A binder for this site on the teleost homeodomain-only protein must accommodate mixed chemistry: two helical stretches and the loop between them place aliphatic side chains among threonines and charges of both signs. The starting binder is a 124-residue nanobody. Every structure and outcome described here comes from computation, and none from measurement.

Target sequence: MSSKAMECMMLAEEQTKVLEDSFTKVTRHPDGTTLMLIAAECGLSEEDTQKWFKLRNAQWRKAEGLPSELGSVLD

Starting nanobody: EVQLVESGGGLVQPGGSLRLSCAASGRTSSTVAMGWYRQAPGKGRELVAGILISNGFRGYADSVKGRFTISRDNAKNTLYLQMNSLRPEDTAVYYCAFDERDSGSGPYDTYKYWGQGTLVTVSS

Computed backbone of the complex, before any changes:
């Protein structure tokens, strides 16, 4: 489900690389300055950037065998 | 803990320049982003410029591109904002902010630390 939803965002390979590098190297939950800068770097709105991170977190929780819903996983 | 102290604000004529400094003390090894914000009277706080630490990407608000330059001196734990060609609409209290990554605590990965602000007034 969340993998299909991310594919529906139709991101360029370069945009996806920025987002994935940020997820793995920076934070799983960007906000404030970090969110604004990631959005600017990959050419997305802050809203779409935050949406991507929500979907990516759901994907990460599923891969770890954890509940997909927020609030049952500590990062 | 991170403590941030801004300096360098003041009164300047249009077209003038100022250099703001933000001295950080305490543990900054988990900083993931640094930025300068400003808040004009009666308006919300807005990001002016920022740096992502992981790759050095620098972003600027459209209103300051080409006029402002963000930089840092990692050895001195200091963030700078060089402001050139200043305009009356740049008048605001300027704040520095550091986003710190908190390894594995709580439902949020980052915390934002703020300085107390430095006033920049651009007036003829």
């Amino acid at each position: 489900m969340s993998s299909k939803a991310m594919e529906c965002m139709m991101l360029a390979e370069e945009q996806t690389k920025v987002l994935e590098d940020s997820f793995t190297k920076v934070t799983r939950h960007p906000d404030g300055t970090t969110l604004m800068l990631i959005a600017a770097e990959c050419g997305l709105s802050e809203e779409d950037t935050q949406k991507w991170f929500k979907l990516r977190n759901a994907q990460w929780r599923k891969a770890e065998g954890l509940p997909s819903e927020l609030g049952s996983v500590l990062d | 803990e991170v403590q941030l102290v801004e300096s360098g604000g003041g009164l300047v004529q249009p077209g003038g320049s100022l250099r703001l400094s933000c001295a950080a003390s305490g543990r900054t090894s988990s900083t993931v982003a640094m930025g300068w914000y400003r808040q004009a009277p009666g308006k919300g706080r807005e990001l002016v410029a920022g740096i992502l630490i992981s790759n050095g990407f620098r972003g600027y608000a459209d209103s300051v591109k080409g006029r402002f330059t963000i930089s840092r001196d990692n050895a001195k734990n200091t963030l700078y904002l060089q402001m050139n060609s200043l305009r009356p609409e740049d008048t605001a209290v300027y704040y520095c902010a550091f986003d710190e990554r908190d390894s594995g605590s709580g439902p949020y990965d980052t915390y934002k630390y703020w300085g107390q602000g430095t006033l920049v007034t651009v007036s003829s």

Numbering runs sequentially along each chain, not by an antibody scheme, and residues belong to the nanobody unless marked as the target's. Initially, CDR2 lies against target Leu37, Ile38, Ala40 and Glu41, while CDR1 and CDR3 cover the target from Val26 to Thr34. Framework Tyr37 and Leu47 reach target Thr33 and Met36, respectively. Each candidate is built from, and compared with, the best design so far, called the working design.

Candidate 1 carries D99K in CDR3. Asp99 hydrogen-bonds to target Thr33 and Thr34 but sits near the like charge of target Asp31. Predicted affinity falls sharply, and no reliable binding pose emerges. Losing the aspartate's hydrogen bonds may cost more in this setting than reversing the charge returns.

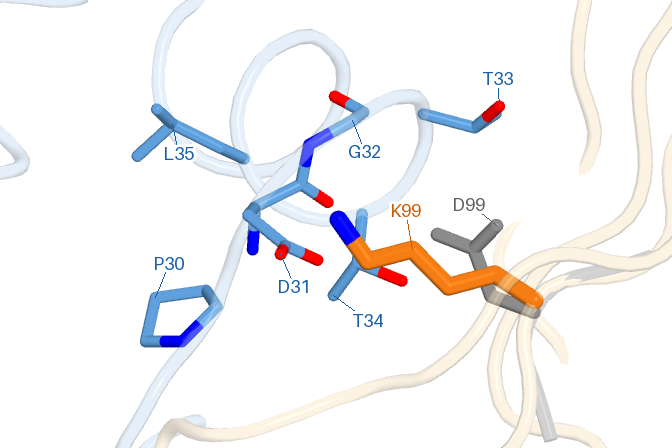
D99K is overlaid on the earlier pose near target Asp31, Thr33 and Thr34, with the old side chain gray, the new one orange and target residues blue. These views use one predicted model apiece and draw its polar contacts as dashes; the text follows the consensus of the predictions, so the two can differ.

Candidate 2 is G35R/F57W. Gly35 in CDR1 grazes target Thr33, and Phe57 in CDR2 rests against target Leu37, Ala40 and Glu41. The result is a large fall in predicted affinity. The complex is too uncertain to interpret, although either larger side chain could crowd the interface.

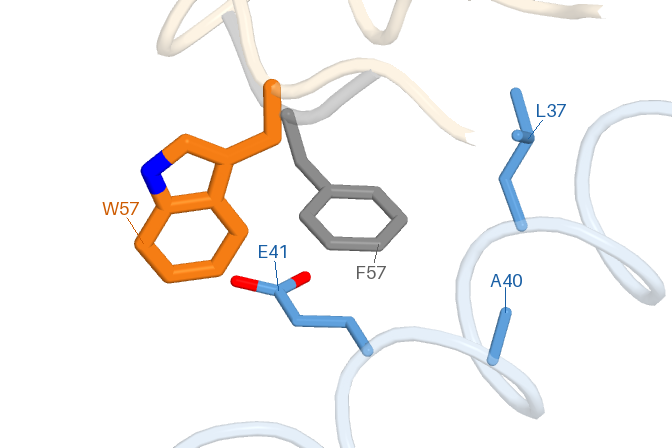
F57W is overlaid on the earlier pose beside target Leu37, Ala40 and Glu41.

Candidate 3, A33V/D99K, pairs the Asp99 charge reversal with a mutation of CDR1 Ala33, which contacts target Thr33 and Thr34. Predicted affinity falls, and the nanobody cannot be placed with confidence. The loss is smaller than with D99K alone, suggesting some compensation by valine.

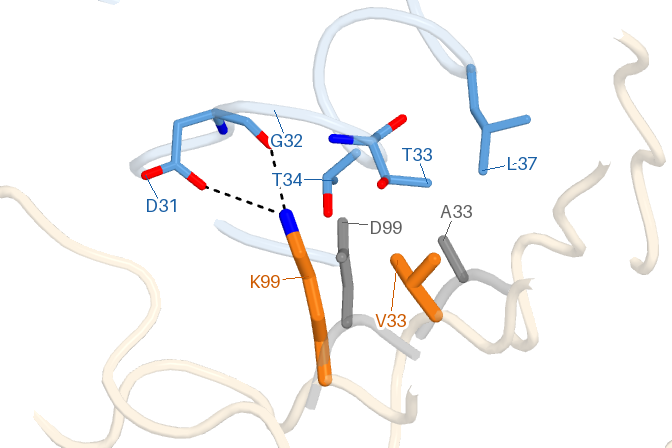
A33V/D99K appears with target Asp31, Thr33, Thr34 and Leu37.

Candidate 4 spreads G35A/S54L/D99F/D109A across all three CDRs. Gly35 and Ser54 skim target Thr33 and Val26, respectively, Asp99 bonds to the target's threonine pair, and Asp109 contacts target His29. Together the mutations lower predicted affinity and leave the pose unresolved. Phenylalanine cannot reproduce the aspartate's hydrogen bonds, but its share of the loss is unknown.

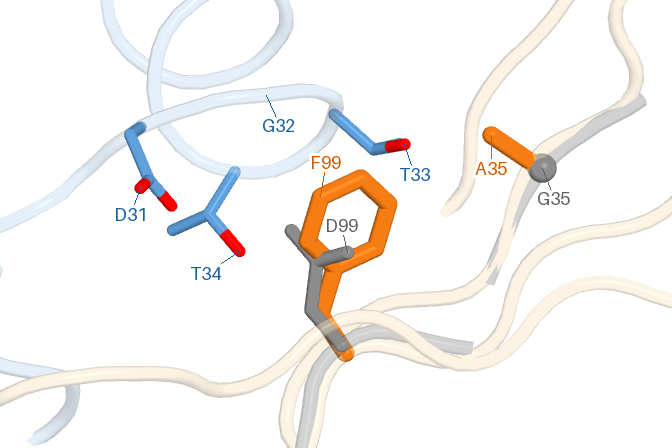
G35A/D99F is superimposed on the earlier pose near target Asp31, Thr33 and Thr34.

Candidate 5 alters CDR2 with L52F/G59V. Leu52 nestles against target Thr34, Leu37 and Ile38, while Gly59 just reaches target Leu37. Predicted affinity drops steeply, with no dependable pose. There may be too little room against this helix for the added bulk.

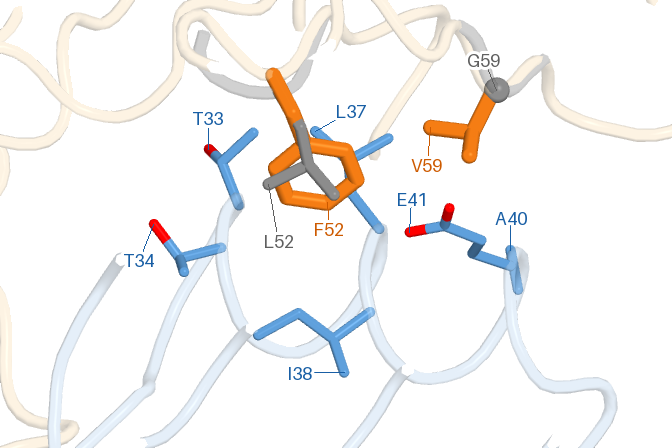
L52F/G59V is laid onto the earlier pose beside target Thr34, Leu37 and Ile38.

Candidate 6 is A33V/P107D. Ala33 lies against target Thr33 and Thr34, and Pro107 in CDR3 brushes target His29. Predicted affinity rises, and both mutations enter the working design. In a shifted pose, Asp107 packs against target His29, while Val33 makes only glancing contacts. Leu47 gains target Thr33 and Leu37, and Ser54 gains target Lys25, although Leu52, Phe57 and Asp99 each give up some contact. The benefit may come from this overall reseating and cannot be assigned to either mutation.

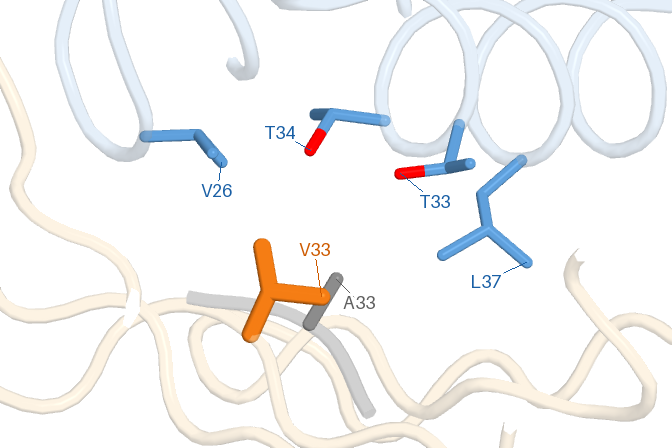
A33V is shown among target Val26, Thr33, Thr34 and Leu37.

Candidate 7 carries G50I/L52I/N55G/D99N. In CDR2, Gly50 grazes target Leu37, Leu52 contacts target Leu37 and Ile38, and Asn55 hydrogen-bonds to target Glu41. Asp99 still bonds to target Thr34. Predicted affinity falls far below that of the working design, and no clear pose remains. Crowding and the removal of a hydrogen-bond donor at position 55 are both plausible causes.

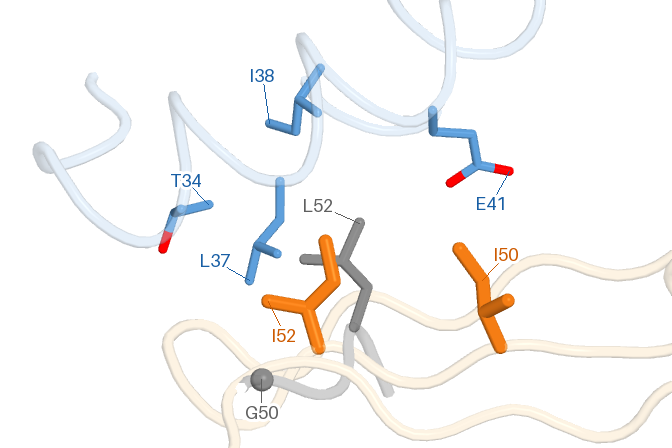
G50I/L52I appears beside target Thr34, Leu37, Ile38 and Glu41.

Candidate 8 is L52M/Y108I. Leu52 covers target Leu37 and Ile38, while CDR3 Tyr108 lies across target Thr24, Thr27 and Arg28 and forms a backbone hydrogen bond with target Thr27. A fall in predicted affinity follows. Met52 trades target Ile38 for target Val26, and Ile108 loses target Thr24. The lost packing may outweigh new polar contacts, including a salt bridge from Asp107 to target Arg28.

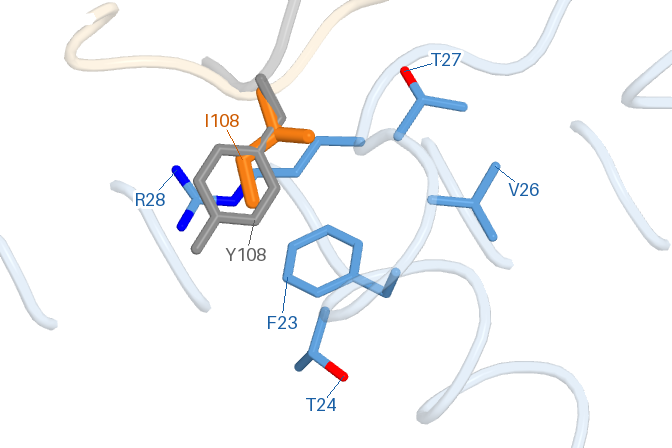
Y108I is shown with target Thr24, Thr27 and Arg28.

Candidate 9 introduces S54P in CDR2, where serine touches target Lys25. This raises predicted affinity, and the working design keeps the proline. Pro54 contacts both Lys25 and Val26 of the target. Its ring probably supplies useful nonpolar surface and may also stiffen the loop.

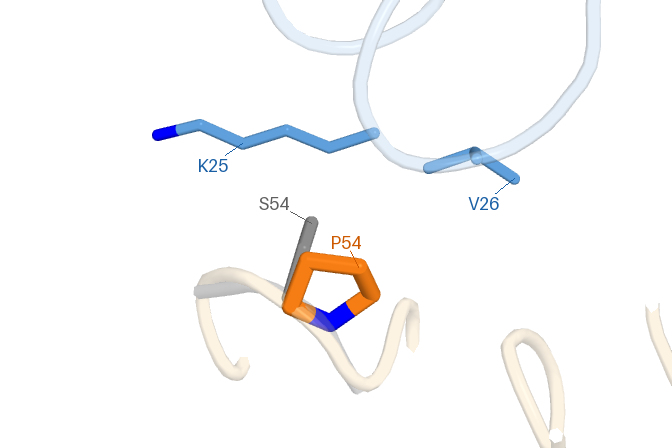
S54P appears next to target Lys25 and Val26.

Candidate 10, P54I/Y108Q, replaces that proline along with the tyrosine covering target Thr24, Thr27 and Arg28. Predicted affinity holds roughly level, and neither mutation is kept. Ile54 retains the proline's contacts and adds target Asp21. Gln108 makes no lasting contact, but Asp107 and Asp109 gain hydrogen bonds to target His29 and Thr27, respectively, so gains and losses may cancel.

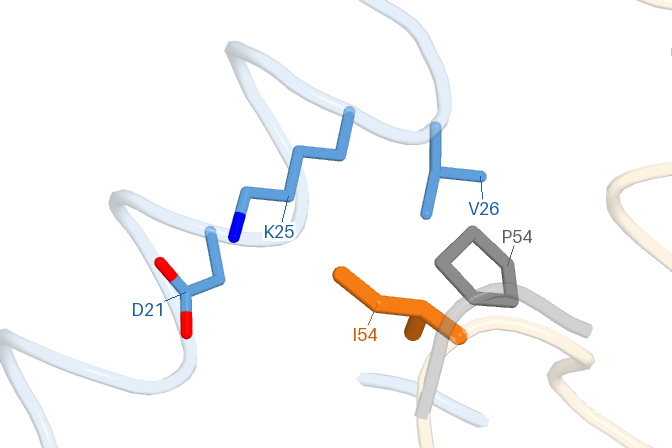
P54I is drawn with target Asp21, Lys25 and Val26.

Candidate 11 is V32P/I51F. Val32 in CDR1 rests on target Val26, and Ile51 in CDR2 scarcely reaches target Leu37. Predicted affinity falls heavily, and the binding geometry is uncertain. Proline could distort CDR1, or phenylalanine could disturb the base of CDR2.

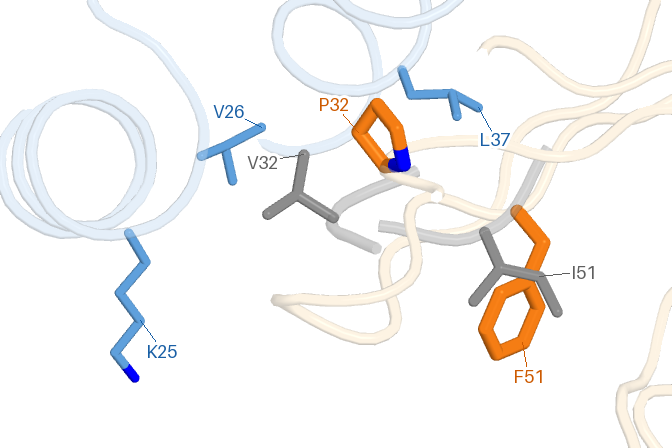
V32P/I51F is shown with target Lys25, Val26 and Leu37.

Candidate 12, V32L/L52F, enlarges the side chain touching target Val26 and the one touching target Leu37 and Ile38. The fall in predicted affinity is large, with no trustworthy pose. Both candidates containing Phe52 fare badly, which suggests a tight space, though neither isolates that mutation.

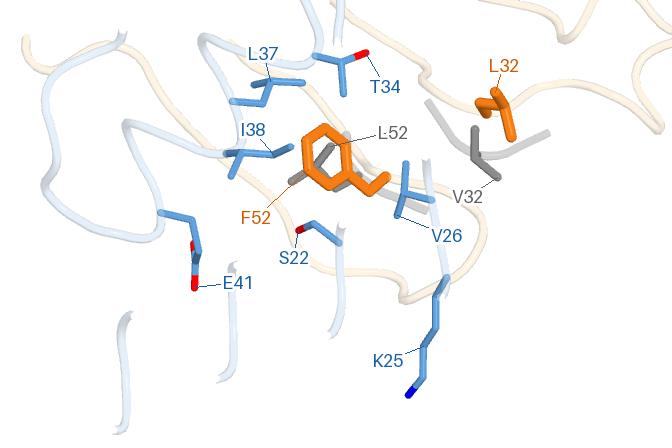
V32L/L52F appears with target Val26, Leu37 and Ile38.

Candidate 13 applies D99K to the working design, which now contains A33V/S54P/P107D. Here Asp99 hydrogen-bonds to target Thr34 and remains close to target Asp31. Predicted affinity falls sharply, without a settled pose. An opposite charge at this position again appears insufficient by itself.

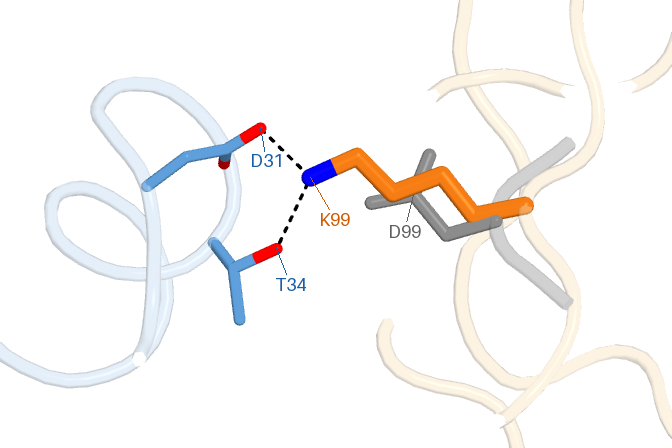
D99K is shown near target Asp31 and Thr34.

Candidate 14, V33S/T110Q, changes two lightly engaged residues: Val33 borders target Val26, Thr34 and Leu37, and CDR3 Thr110 borders target Val26 and Thr27. Predicted affinity declines. Both new side chains hydrogen-bond to target Thr34, but Tyr37, Leu47 and Pro54 lose packing against target Thr33, Leu37 and Lys25, respectively. The added bonds, which carry a cost in displaced water, may not repay that loss.

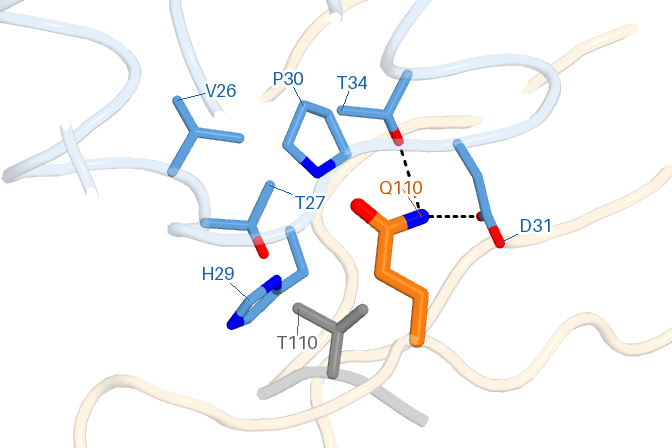
T110Q is drawn among target Val26, Thr27 and Thr34.

Candidate 15 uses Y108G to remove the ring lying over target Thr24, Thr27 and Arg28. A steep fall in predicted affinity results. Gly108 only skims target Thr27, and the pose shifts, costing Val32, Tyr37 and Leu47 packing contacts. The tyrosine seems to help hold this design in position.

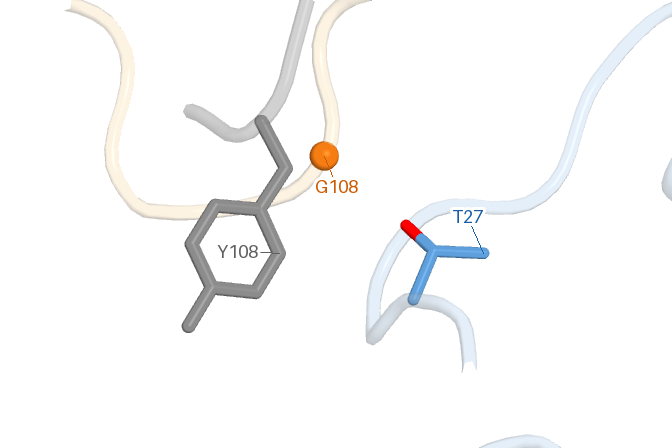
Y108G appears near target Thr27, with the old binder laid onto the new pose.

Candidate 16 is R101M in CDR3. Arg101 hydrogen-bonds to the backbone of target Thr24, Lys25 and Val26 and leans on target Lys25. Predicted affinity falls by a wide margin. Met101 preserves the packing but none of the bonds, which points to the guanidinium group, a good donor to backbone carbonyls, as the important feature.

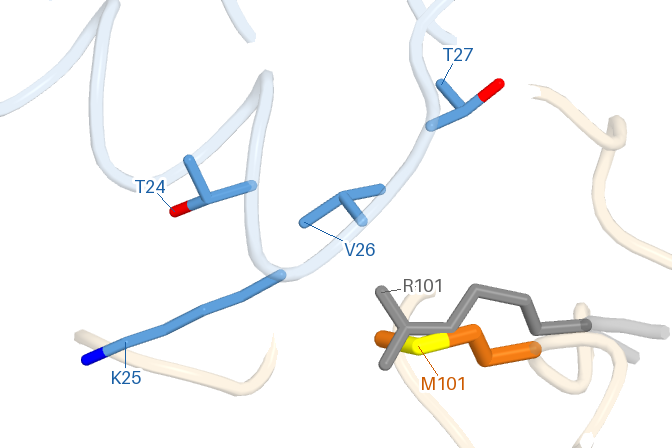
R101M is shown against target Thr24, Lys25 and Val26.

Candidate 17 places D99E/G106P in CDR3, where Asp99 bonds to target Thr34 and Gly106 forms a backbone hydrogen bond with target Arg28. The pair lowers predicted affinity. Pro106 contacts target Thr27 and Arg28, but Glu99 loses the threonine bond. The pose moves, separating Val32 from target Val26 and Asn55 from target Glu41, which probably contributes to the decline.

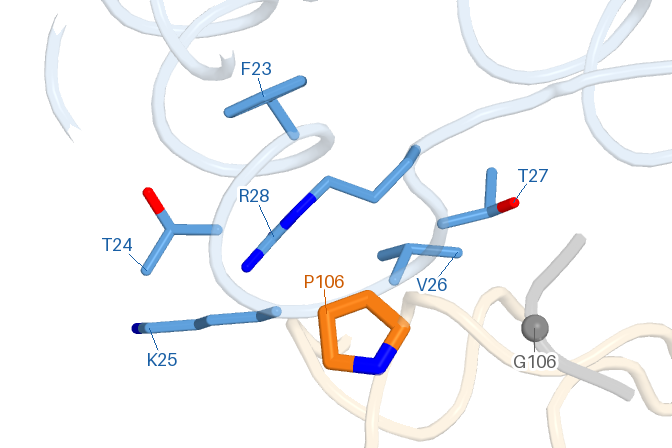
G106P appears near target Thr27 and Arg28, with the old binder laid onto the new pose.

Candidate 18 carries G50R/I51L/L52W/Y108F. Gly50 and Ile51 lightly touch target Leu37, Leu52 contacts target Leu37 and Ile38, and Tyr108 covers target Thr24, Thr27 and Arg28. Predicted affinity drops greatly, and no credible pose is found. Arginine and tryptophan may overfill the CDR2 contact surface, though the individual effects cannot be separated.

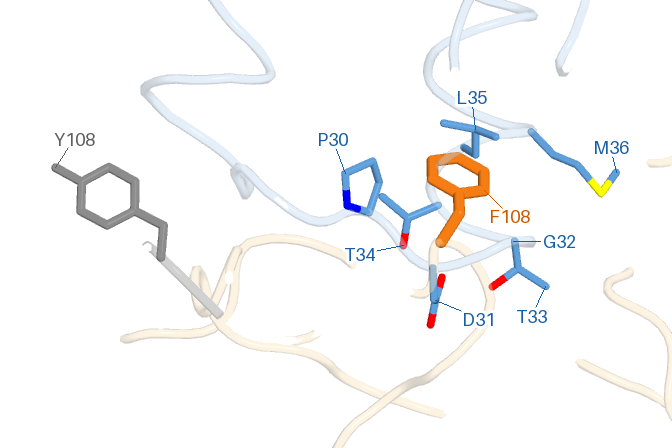
Y108F is overlaid on the earlier pose, with target residues Pro30 through Met36 drawn.

Candidate 19 is N55S/D99K/S103P/Y108G. Asn55 bonds to target Glu41, Asp99 bonds to target Thr34 near target Asp31, CDR3 Ser103 has no stable contact, and Tyr108 covers target Thr24, Thr27 and Arg28. Predicted affinity rises, and all four mutations join the working design. Lys99 forms a salt bridge with target Asp31 and hydrogen-bonds to target Thr33 and Thr34. Ser55 keeps the bond to target Glu41, Pro103 remains unengaged, and Gly108 grazes target Thr27 and His29.

D99K and Y108G each sharply reduce predicted affinity when made alone in the same background, so the gain depends on the combination. Removing the ring and adding a proline might reshape CDR3 to accommodate lysine, but the contacts do not establish this.

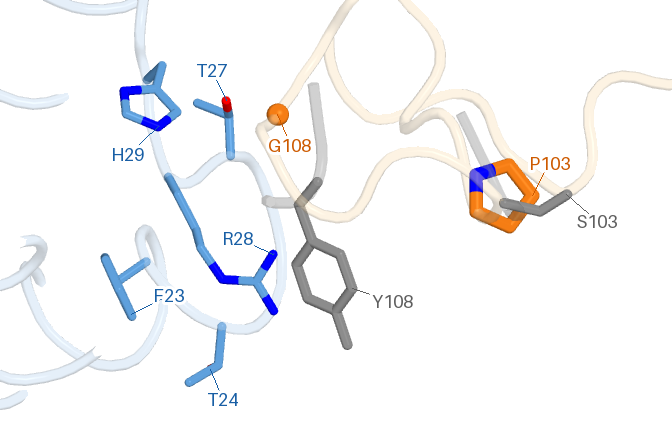
S103P/Y108G is shown with target Thr24, Thr27, Arg28 and His29.

Candidate 19 is the best design overall, carrying A33V/S54P/N55S/D99K/S103P/P107D/Y108G. Its predicted affinity is far above that of the starting nanobody, and its interface is modelled with moderate confidence.

Final nanobody: EVQLVESGGGLVQPGGSLRLSCAASGRTSSTVVMGWYRQAPGKGRELVAGILIPSGFRGYADSVKGRFTISRDNAKNTLYLQMNSLRPEDTAVYYCAFKERDPGSGDGDTYKYWGQGTLVTVSS

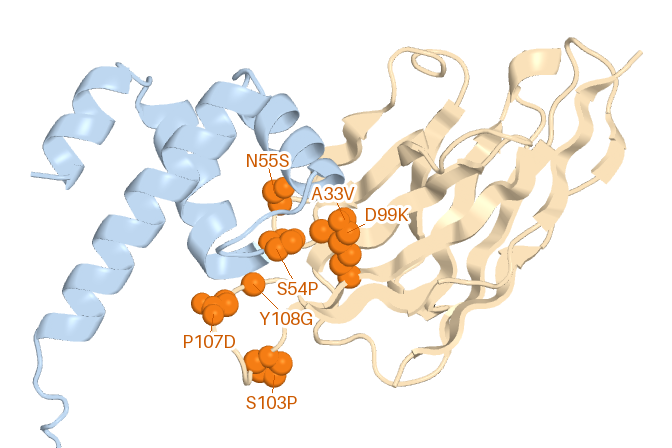
The final complex shows the target in pale blue and the binder in pale orange, with side chains that differ from the start as orange spheres.

Against this target, the predictions favor closely fitted nonpolar contacts around a few polar anchors. Val32 and Pro54 cover target Val26, Leu47 and Leu52 meet target Leu37 and its neighbors, and Phe57 lies on target Ala40 and Glu41. Arg101 is the clearest anchor, donating hydrogen bonds to the target backbone. Tyr37 bonds to target Thr33, and a small donor at position 55 suits target Glu41. Lys99 and Lys112 complement target Asp31, although Lys99 is favored only alongside N55S/S103P/Y108G.

The predictions disfavor making D99K or Y108G alone, removing the donor group at position 101, and trading established packing for extra hydrogen bonds. They also weigh against replacing Val32 or Leu52 and adding bulk at Gly35, Gly50 or Gly59, although that evidence comes entirely from combined mutations.